This note follows a minibinder of 90 residues, built mainly from three helices, as mutations were tried against an HTH cro/C1-type domain-containing protein from an unclassified Sporosarcina. Domains of this family typically bind DNA. The sequence used may be one domain of the protein.

Target sequence: MDIGKFLRQCRKDHGMKQEELAFALNINQSDVSKIERGEKYPALDIFRNWTVQTQAIDLGIAFLYGTEILNTLPDIINTMSTMVAGIIHLF

Starting binder sequence: SKEEMAEMFLEGAEQIVEQAEEILEDGEEFEEFAQFLAEILDPEFLSEMIEAAEKILEHLSDDPEMKERYEEVIERLKELRDILEEIANQ

Modelled complex:
Amino acid sequence: MDIGKFLRQCRKDHGMKQEELAFALNINQSDVSKIERGEKYPALDIFRNWTVQTQAIDLGIAFLYGTEILNTLPDIINTMSTMVAGIIHLF
Amino acid sequence: SKEEMAEMFLEGAEQIVEQAEEILEDGEEFEEFAQFLAEILDPEFLSEMIEAAEKILEHLSDDPEMKERYEEVIERLKELRDILEEIANQ
Repeated sequence: MDIGKFLRQCRKDHGMKQEELAFALNINQSDVSKIERGEKYPALDIFRNWTVQTQAIDLGIAFLYGTEILNTLPDIINTMSTMVAGIIHLF
Repeated sequence: SKEEMAEMFLEGAEQIVEQAEEILEDGEEFEEFAQFLAEILDPEFLSEMIEAAEKILEHLSDDPEMKERYEEVIERLKELRDILEEIANQ
């Protein structure tokens, strides 16, 4: 997933309009639109603030530093929690 | 099987420490990342993982390589727990 599509997904999932996010980020709506379409790359501080404003910090961490592994950290934790319970009873 | 569970648990535990250590390195610059990690990786859960890993290690058959990996991941889990306890108290 490219960075623009990822950031658009965060905004849509949070229910924000481009105008609302632009105001929260203190940038132009056209910049939001260009970033979402991949015509402009966001600076790191804009990317971070975008994920904060859309309550997607976990997903933002996964995207920036996440190889597929970081995208799966919450899933790995849930799987390990299940395995811990089983291990306590089996061993 | 117990062997399959031991392999899957070890691989998962190794992935957890590797990802958490990477996030913590960046958390020095981006505090939100360290806080995110502290929210999803509870020190008490890490204690449960350590206990489970130690139980598996006690019951491993003759597999010196897997025993060594378990010993290493247990040490890394304990260190990670100490770090996350400090972050959680901030």

The starting design had no reliably modelled position on the target, so its contacts could not be read residue by residue. Each round applied one or more mutations to the running best, which was replaced only when a variant was predicted to bind better. Structures were modelled, and whether a change raised, lowered or preserved binding was likewise judged by computation, not by experiment.

### Round 1: I56→V

Consider I56→V, a mutation in helix 3 of the binder, which was predicted to leave binding about where it was. The running best stayed as the starting design. In the variant's model, V56 lay against the target's I87 and F91. The position of I56 beforehand was unresolved, so no contact can be called gained. Valine is one carbon smaller than isoleucine and equally nonpolar, which may be why little changed.

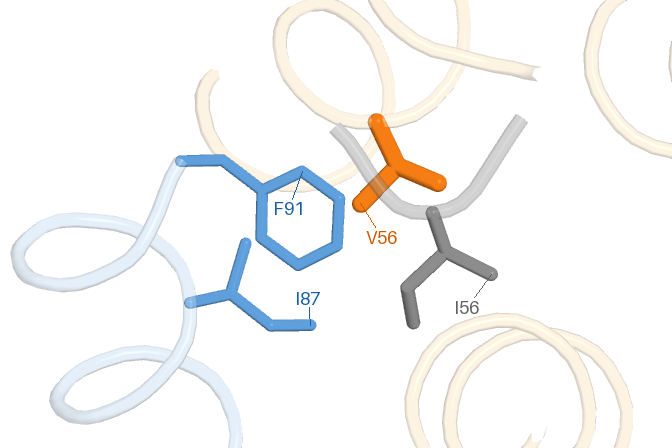
Close-up of I56→V near the target's I87 and F91, with the old side chain in gray, the new one in orange and the target's residues in blue. Here and below, any dashes link polar atoms that lie close in one sampled model; the text goes by what most predictions agree on, which may be fewer bonds.

### Round 2: M49→L

With M49→L, also in helix 3 of the binder, engagement with the target likely remained steady, and the running best was kept. Neither M49 nor L49 could be placed with confidence, so the contacts explain nothing here. The swap exchanged one flexible, nonpolar side chain for a more compact one of similar character, a mild change on chemical grounds.

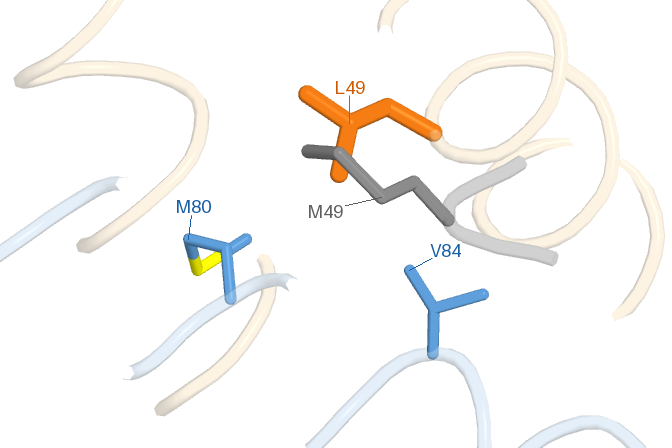
Close-up of M49→L, drawn with the target's M80 and V84.

### Round 3: A13→Y + E32→G + A52→I

Predicted binding with A13→Y + E32→G + A52→I worsened, and the running best stood. The mutations fell in helices 1, 2 and 3 of the binder, respectively. None of the three positions had a dependable placement before or after, so the loss cannot be traced to a contact or assigned to one mutation. Glycine does tend to loosen helices, which made E32→G a plausible contributor, but no more than that.

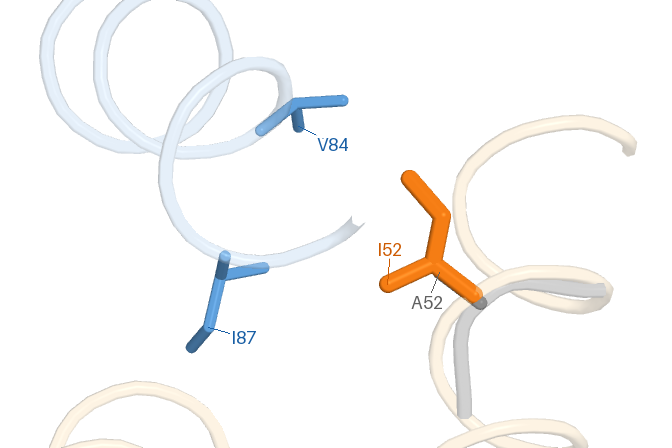
Close-up of A52→I near the target's V84 and I87, with the old binder laid onto the new pose.

### Round 4: K2→V

If the binder took on K2→V, near the start of helix 1, its engagement with the target was expected to be preserved. The running best did not change. K2 had no trustworthy placement beforehand, and V2 made no lasting contact with the target in the variant's model. The mutation removed a positive charge and shortened the side chain, yet the prediction registered no clear cost or benefit.

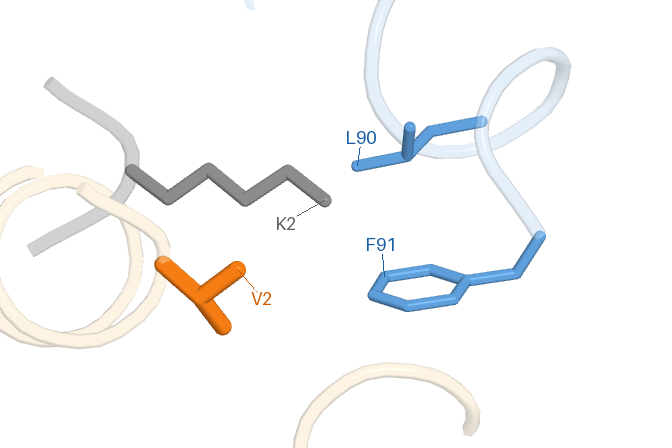
Close-up of K2→V, drawn with the target's L90 and F91.

### Round 5: F36→K

Consider F36→K, in helix 2 of the binder, which was predicted to improve binding by a large margin. It became the running best, and K36 was carried forward. F36 had no dependable placement, whereas K36 rested against the target's L70. One plausible reason is that lysine's carbon chain can cover a leucine while its charge stays in water, where an exposed phenylalanine would be poorly suited. As the only mutation in the round, F36→K accounts for the whole predicted gain.

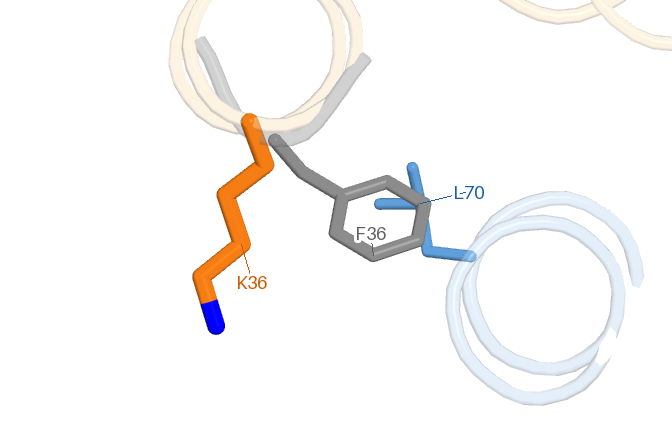
Close-up of F36→K near the target's L70, with the old binder laid onto the new pose.

### Round 6: M5→F + Q19→V + L41→Y

The M5→F + Q19→V + L41→Y variant's engagement with the target likely faded, so the running best held. In helix 1, M5 had touched the target's I87 and L90, and F5 added M83 and F91. Q19, also in helix 1, had met I69, while V19 met L73 instead. In the loop, L41 had met I77, and Y41 added L73. Elsewhere, Q15, I40 and F45 lost their contacts with the target's I76, P74 and S81. Those losses may have outweighed the local gains, but the three mutations cannot be separated.

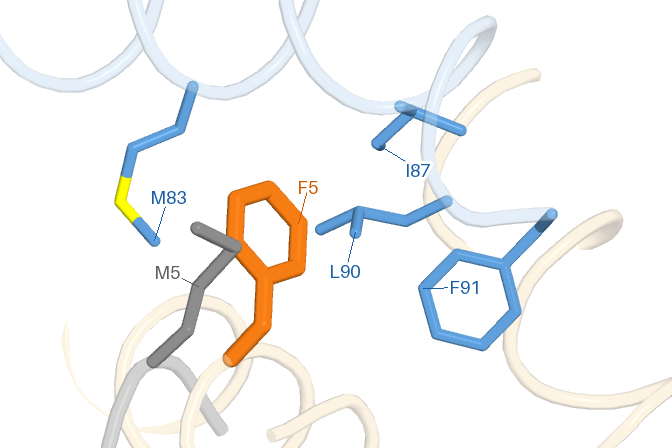
Close-up of M5→F with the target's M83, I87, L90 and F91.

### Round 7: I40→F

Predicted binding with I40→F held at about the same level, and I40 remained in the running best. This residue sits near the end of helix 2 of the binder. I40 touched the target's P74, and the larger F40 also reached L70 and L73. M5 gained a contact with M83, but E51 lost one with I88. The wider nonpolar contact brought no clear predicted benefit, so added reach alone was evidently not enough here.

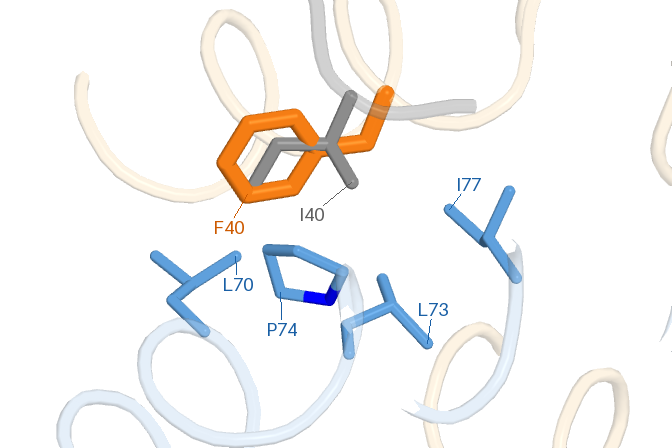
Close-up of I40→F with the target's L70, L73, P74 and I77.

### Round 8: I16→W + Q19→Y + F30→W

If the binder took on I16→W + Q19→Y + F30→W, its engagement with the target was expected to be severely impaired. The running best was retained. In helix 1, I16 had rested on the target's I76 and M80, and Q19 on I69. In the loop after that helix, F30 had met F6, L59, A62 and F63. None of the replacements could be placed reliably. Three larger aromatic side chains may have been too bulky for the existing fit, although the round does not show which one did the damage.

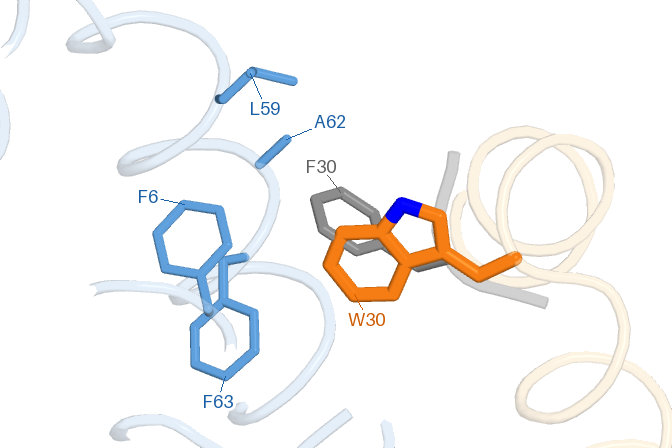
Close-up of F30→W with the target's F6, L59, A62 and F63, the variant laid onto the earlier design's pose.

### Round 9: A13→Y + Q19→V + E29→P

Consider A13→Y + Q19→V + E29→P, all in helix 1 of the binder, which was predicted to worsen binding greatly. The running best stayed in place. Locally, contacts grew: Y13 settled on the target's M80, V19 kept I69 and added L73, and P29 met L59. Away from these sites, F9, I40 and L41 lost contacts with the target's M83, P74 and I77. Proline commonly disrupts helices, so E29→P may have disturbed the binder's shape, but the bundle leaves that unproven.

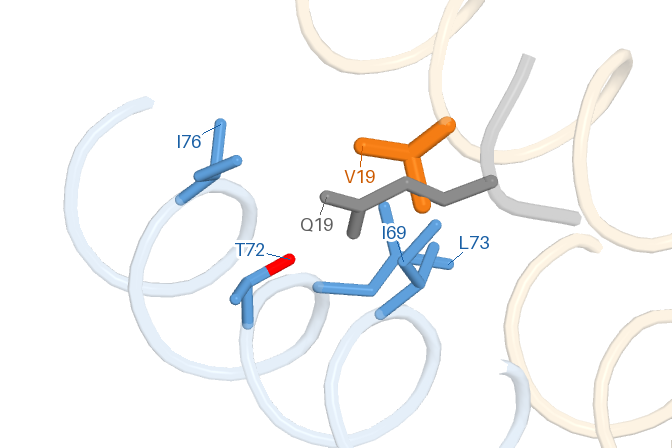
Close-up of Q19→V with the target's I69, T72, L73 and I76.

### Round 10: Q19→L + D26→L + I56→V

The Q19→L + D26→L + I56→V variant's engagement with the target likely intensified, a plain improvement. It became the running best, with L19, L26 and V56 carried forward alongside K36. In helix 1, Q19 had touched the target's I69, and L19 also met L73. D26, farther along that helix, had only a marginal contact with A62; L26 stayed marginal but extended to Y65 and G66. In helix 3, V56 kept I56's contacts with I87 and F91. Replacing polar side chains with leucine beside nonpolar residues may have helped, though no single mutation can take the credit.

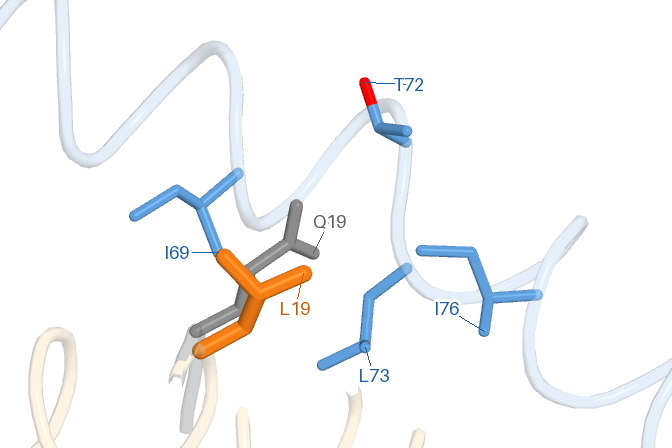
Close-up of Q19→L with the target's I69, T72, L73 and I76.

### Round 11: F33→L + L41→R + F45→I

Predicted binding with F33→L + L41→R + F45→I worsened sharply, and the running best stood. In helix 2 of the binder, F33 had met the target's F63, G66 and L70; L33 lost F63. In the loop, L41 had rested on I77, but R41 found no stable partner. In helix 3, F45 had met I77, M80 and S81, and I45 lost M80. Smaller side chains at two sites and a charge at a nonpolar one probably weakened the interface together.

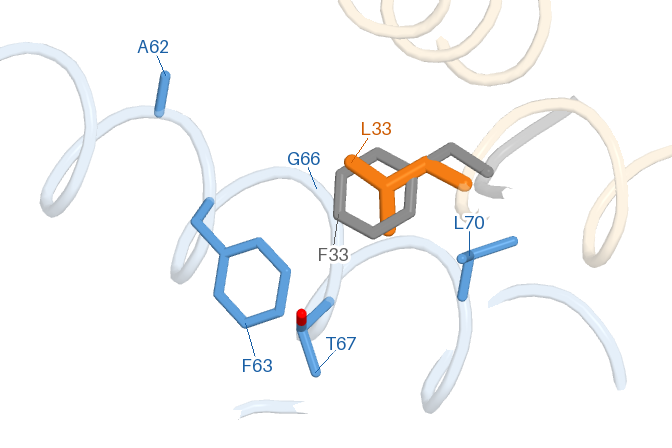
Close-up of F33→L with the target's A62, F63, G66, T67 and L70.

### Round 12: K55→Y

If the binder took on K55→Y, in helix 3, its engagement with the target was expected to be preserved. The running best kept K55. That lysine lay against the target's F91. Y55 did the same and added a side-chain hydrogen bond to the F91 backbone, while A52 nearby lost its contact with I87. The gain and the loss may have offset each other.

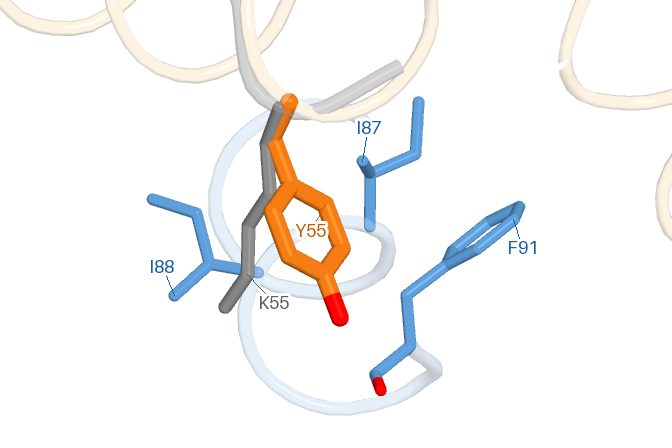
Close-up of K55→Y with the target's I87, I88 and F91.

### Round 13: A52→L

Consider A52→L, in helix 3 of the binder, which was predicted to leave binding much as it was. A52 therefore stayed in the running best. It touched the target's V84 and I87, and the longer L52 added I88. In exchange, F9 and V56 each lost contact with I87. The bigger side chain may simply have taken over surface that its neighbors already covered.

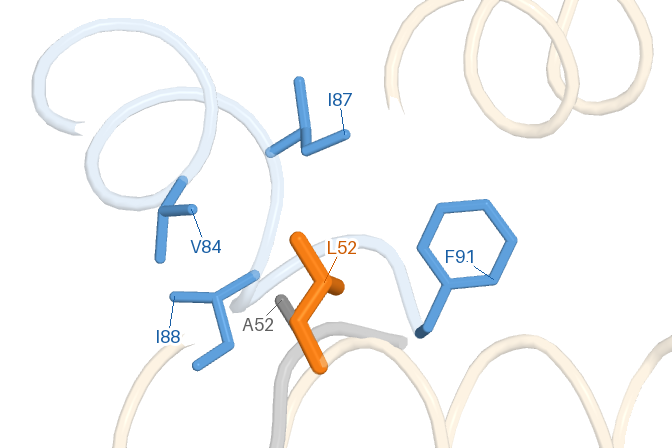
Close-up of A52→L with the target's V84, I87, I88 and F91.

### Round 14: K2→R + F30→Y + E32→K

The K2→R + F30→Y + E32→K variant's engagement with the target likely faded, and the running best was unchanged. In helix 1, K2 had hydrogen-bonded to the backbone of the target's L90 and touched F91; R2 kept only F91. In the loop, F30 had met F6, L59, A62 and F63, while Y30 met only M1 and F6. In helix 2, E32's hydrogen bond to the M1 backbone disappeared, and K32 sat near the target's K5. Like charges repel, a likely contributor among several losses.

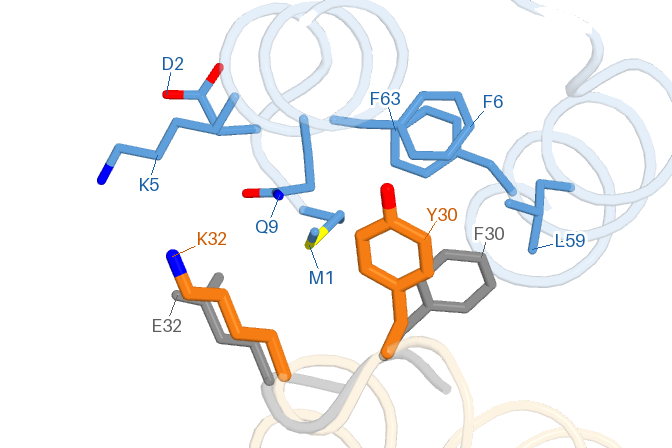
Close-up of F30→Y and E32→K with the target's M1, D2, K5, F6, Q9, L59 and F63.

### Round 15: E22→S + K36→L + A52→I

Predicted binding with E22→S + K36→L + A52→I worsened, so the running best was kept. In helix 1 of the binder, E22 had hydrogen-bonded to the target's Y65; the shorter S22 lost that bond and kept only marginal contact. In helix 2, L36 still met L70, as K36 had. In helix 3, I52 retained A52's contacts with V84 and I87, but V56 lost I87. The missing hydrogen bond is a reasonable suspect, not an isolated cause.

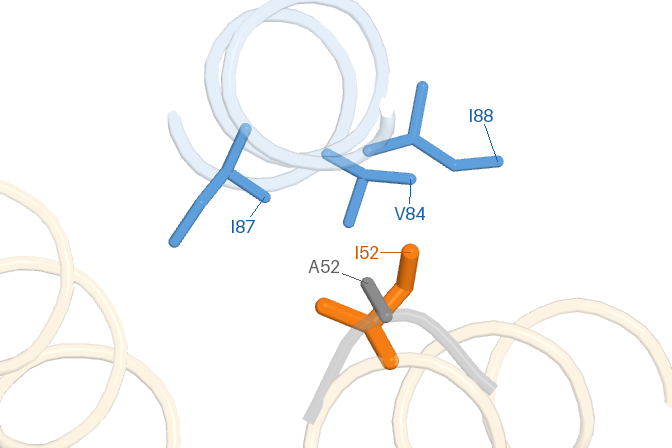
Close-up of A52→I with the target's V84, I87 and I88.

### Round 16: E22→I + F30→Y + H59→Q

If the binder took on E22→I + F30→Y + H59→Q, its engagement with the target was expected to be impaired. The running best remained. In helix 1, I22 gained the target's I69 but lost E22's hydrogen bond to Y65. In the loop, Y30 kept F6 and F63, lost L59 and A62, and gained M1 and a hydrogen bond to the D2 backbone. In helix 3, Q59 kept H59's contact with F91 and added a hydrogen bond to its backbone. New polar contacts evidently did not make up for what was lost, which included E32's bond to the M1 backbone.

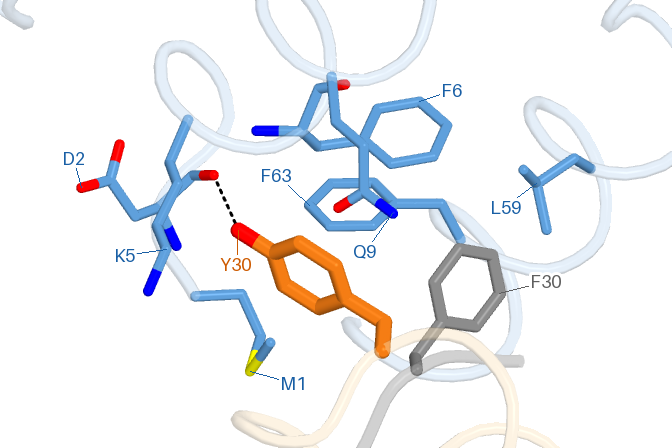
Close-up of F30→Y with the target's M1, D2, K5, F6, Q9, L59 and F63.

### Round 17: I16→V + E29→Q + V56→T

Consider I16→V + E29→Q + V56→T, which was predicted to leave binding roughly level, with the running best retained. In helix 1, I16 had met the target's I76, I77 and M80, and V16 kept only slight contact with I76 and M80. Q29, at the end of that helix, touched L59 more weakly than E29 had. In helix 3, T56 kept F91 but lost I87. These reductions would suggest a weaker interface, so the contacts do not explain the steady prediction.

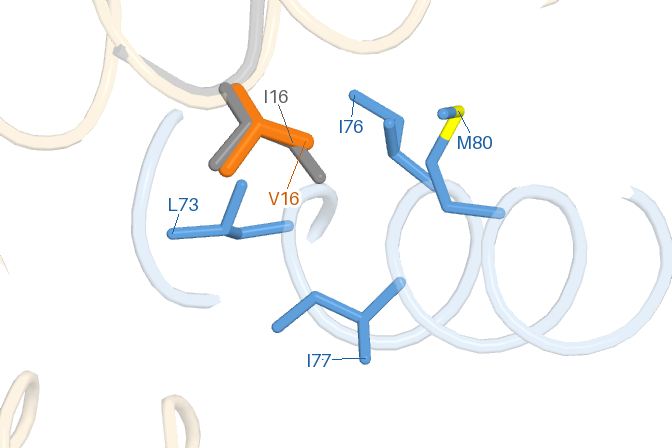
Close-up of I16→V with the target's L73, I76, I77 and M80.

### The final design and what the target wants

The overall best was the design from round 10, carrying Q19→L, D26→L, F36→K and I56→V. It was predicted to bind far better than the starting design, with a confidently modelled interface.

Final binder sequence: SKEEMAEMFLEGAEQIVELAEEILELGEEFEEFAQKLAEILDPEFLSEMIEAAEKVLEHLSDDPEMKERYEEVIERLKELRDILEEIANQ

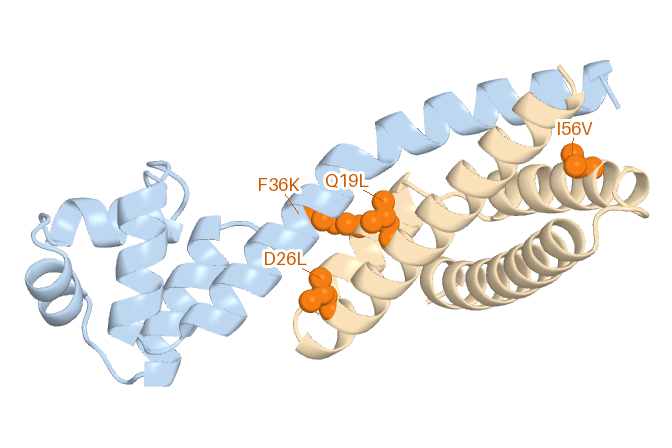
The whole final complex, with the target in pale blue, the binder in pale orange and the side chains that differ from the start as orange spheres.

The predictions favor a binder that covers the target's largely nonpolar helical surface and adds a few polar contacts at its edges. Along helix 1, M5, M8, F9, I16, L19 and I23 supply nonpolar contacts. Leucine at 19 came with a gain, while valine and tyrosine there appeared only in losing bundles. F30, F33 and F45 fill broader contacts. Every bundle that altered them was predicted to be worse, so keeping phenylalanine is the cautious choice.

Position 36 gives the clearest lesson: lysine was strongly favored over phenylalanine when tested alone. At the edges, E22 bonds to the target's Y65, E32 to the M1 backbone and K2 to the L90 backbone. Variants that lost these bonds were predicted to be weaker, always alongside other changes. Positions 40, 52, 55 and 56 tolerated single substitutions, so enlarging side chains there promises little.

The predictions advise against bulky aromatics crowded into helix 1, a positive charge at 32 near the target's K5, and arginine at 41, where leucine meets I77. Each of these warnings comes from combined mutations and would need single changes to confirm.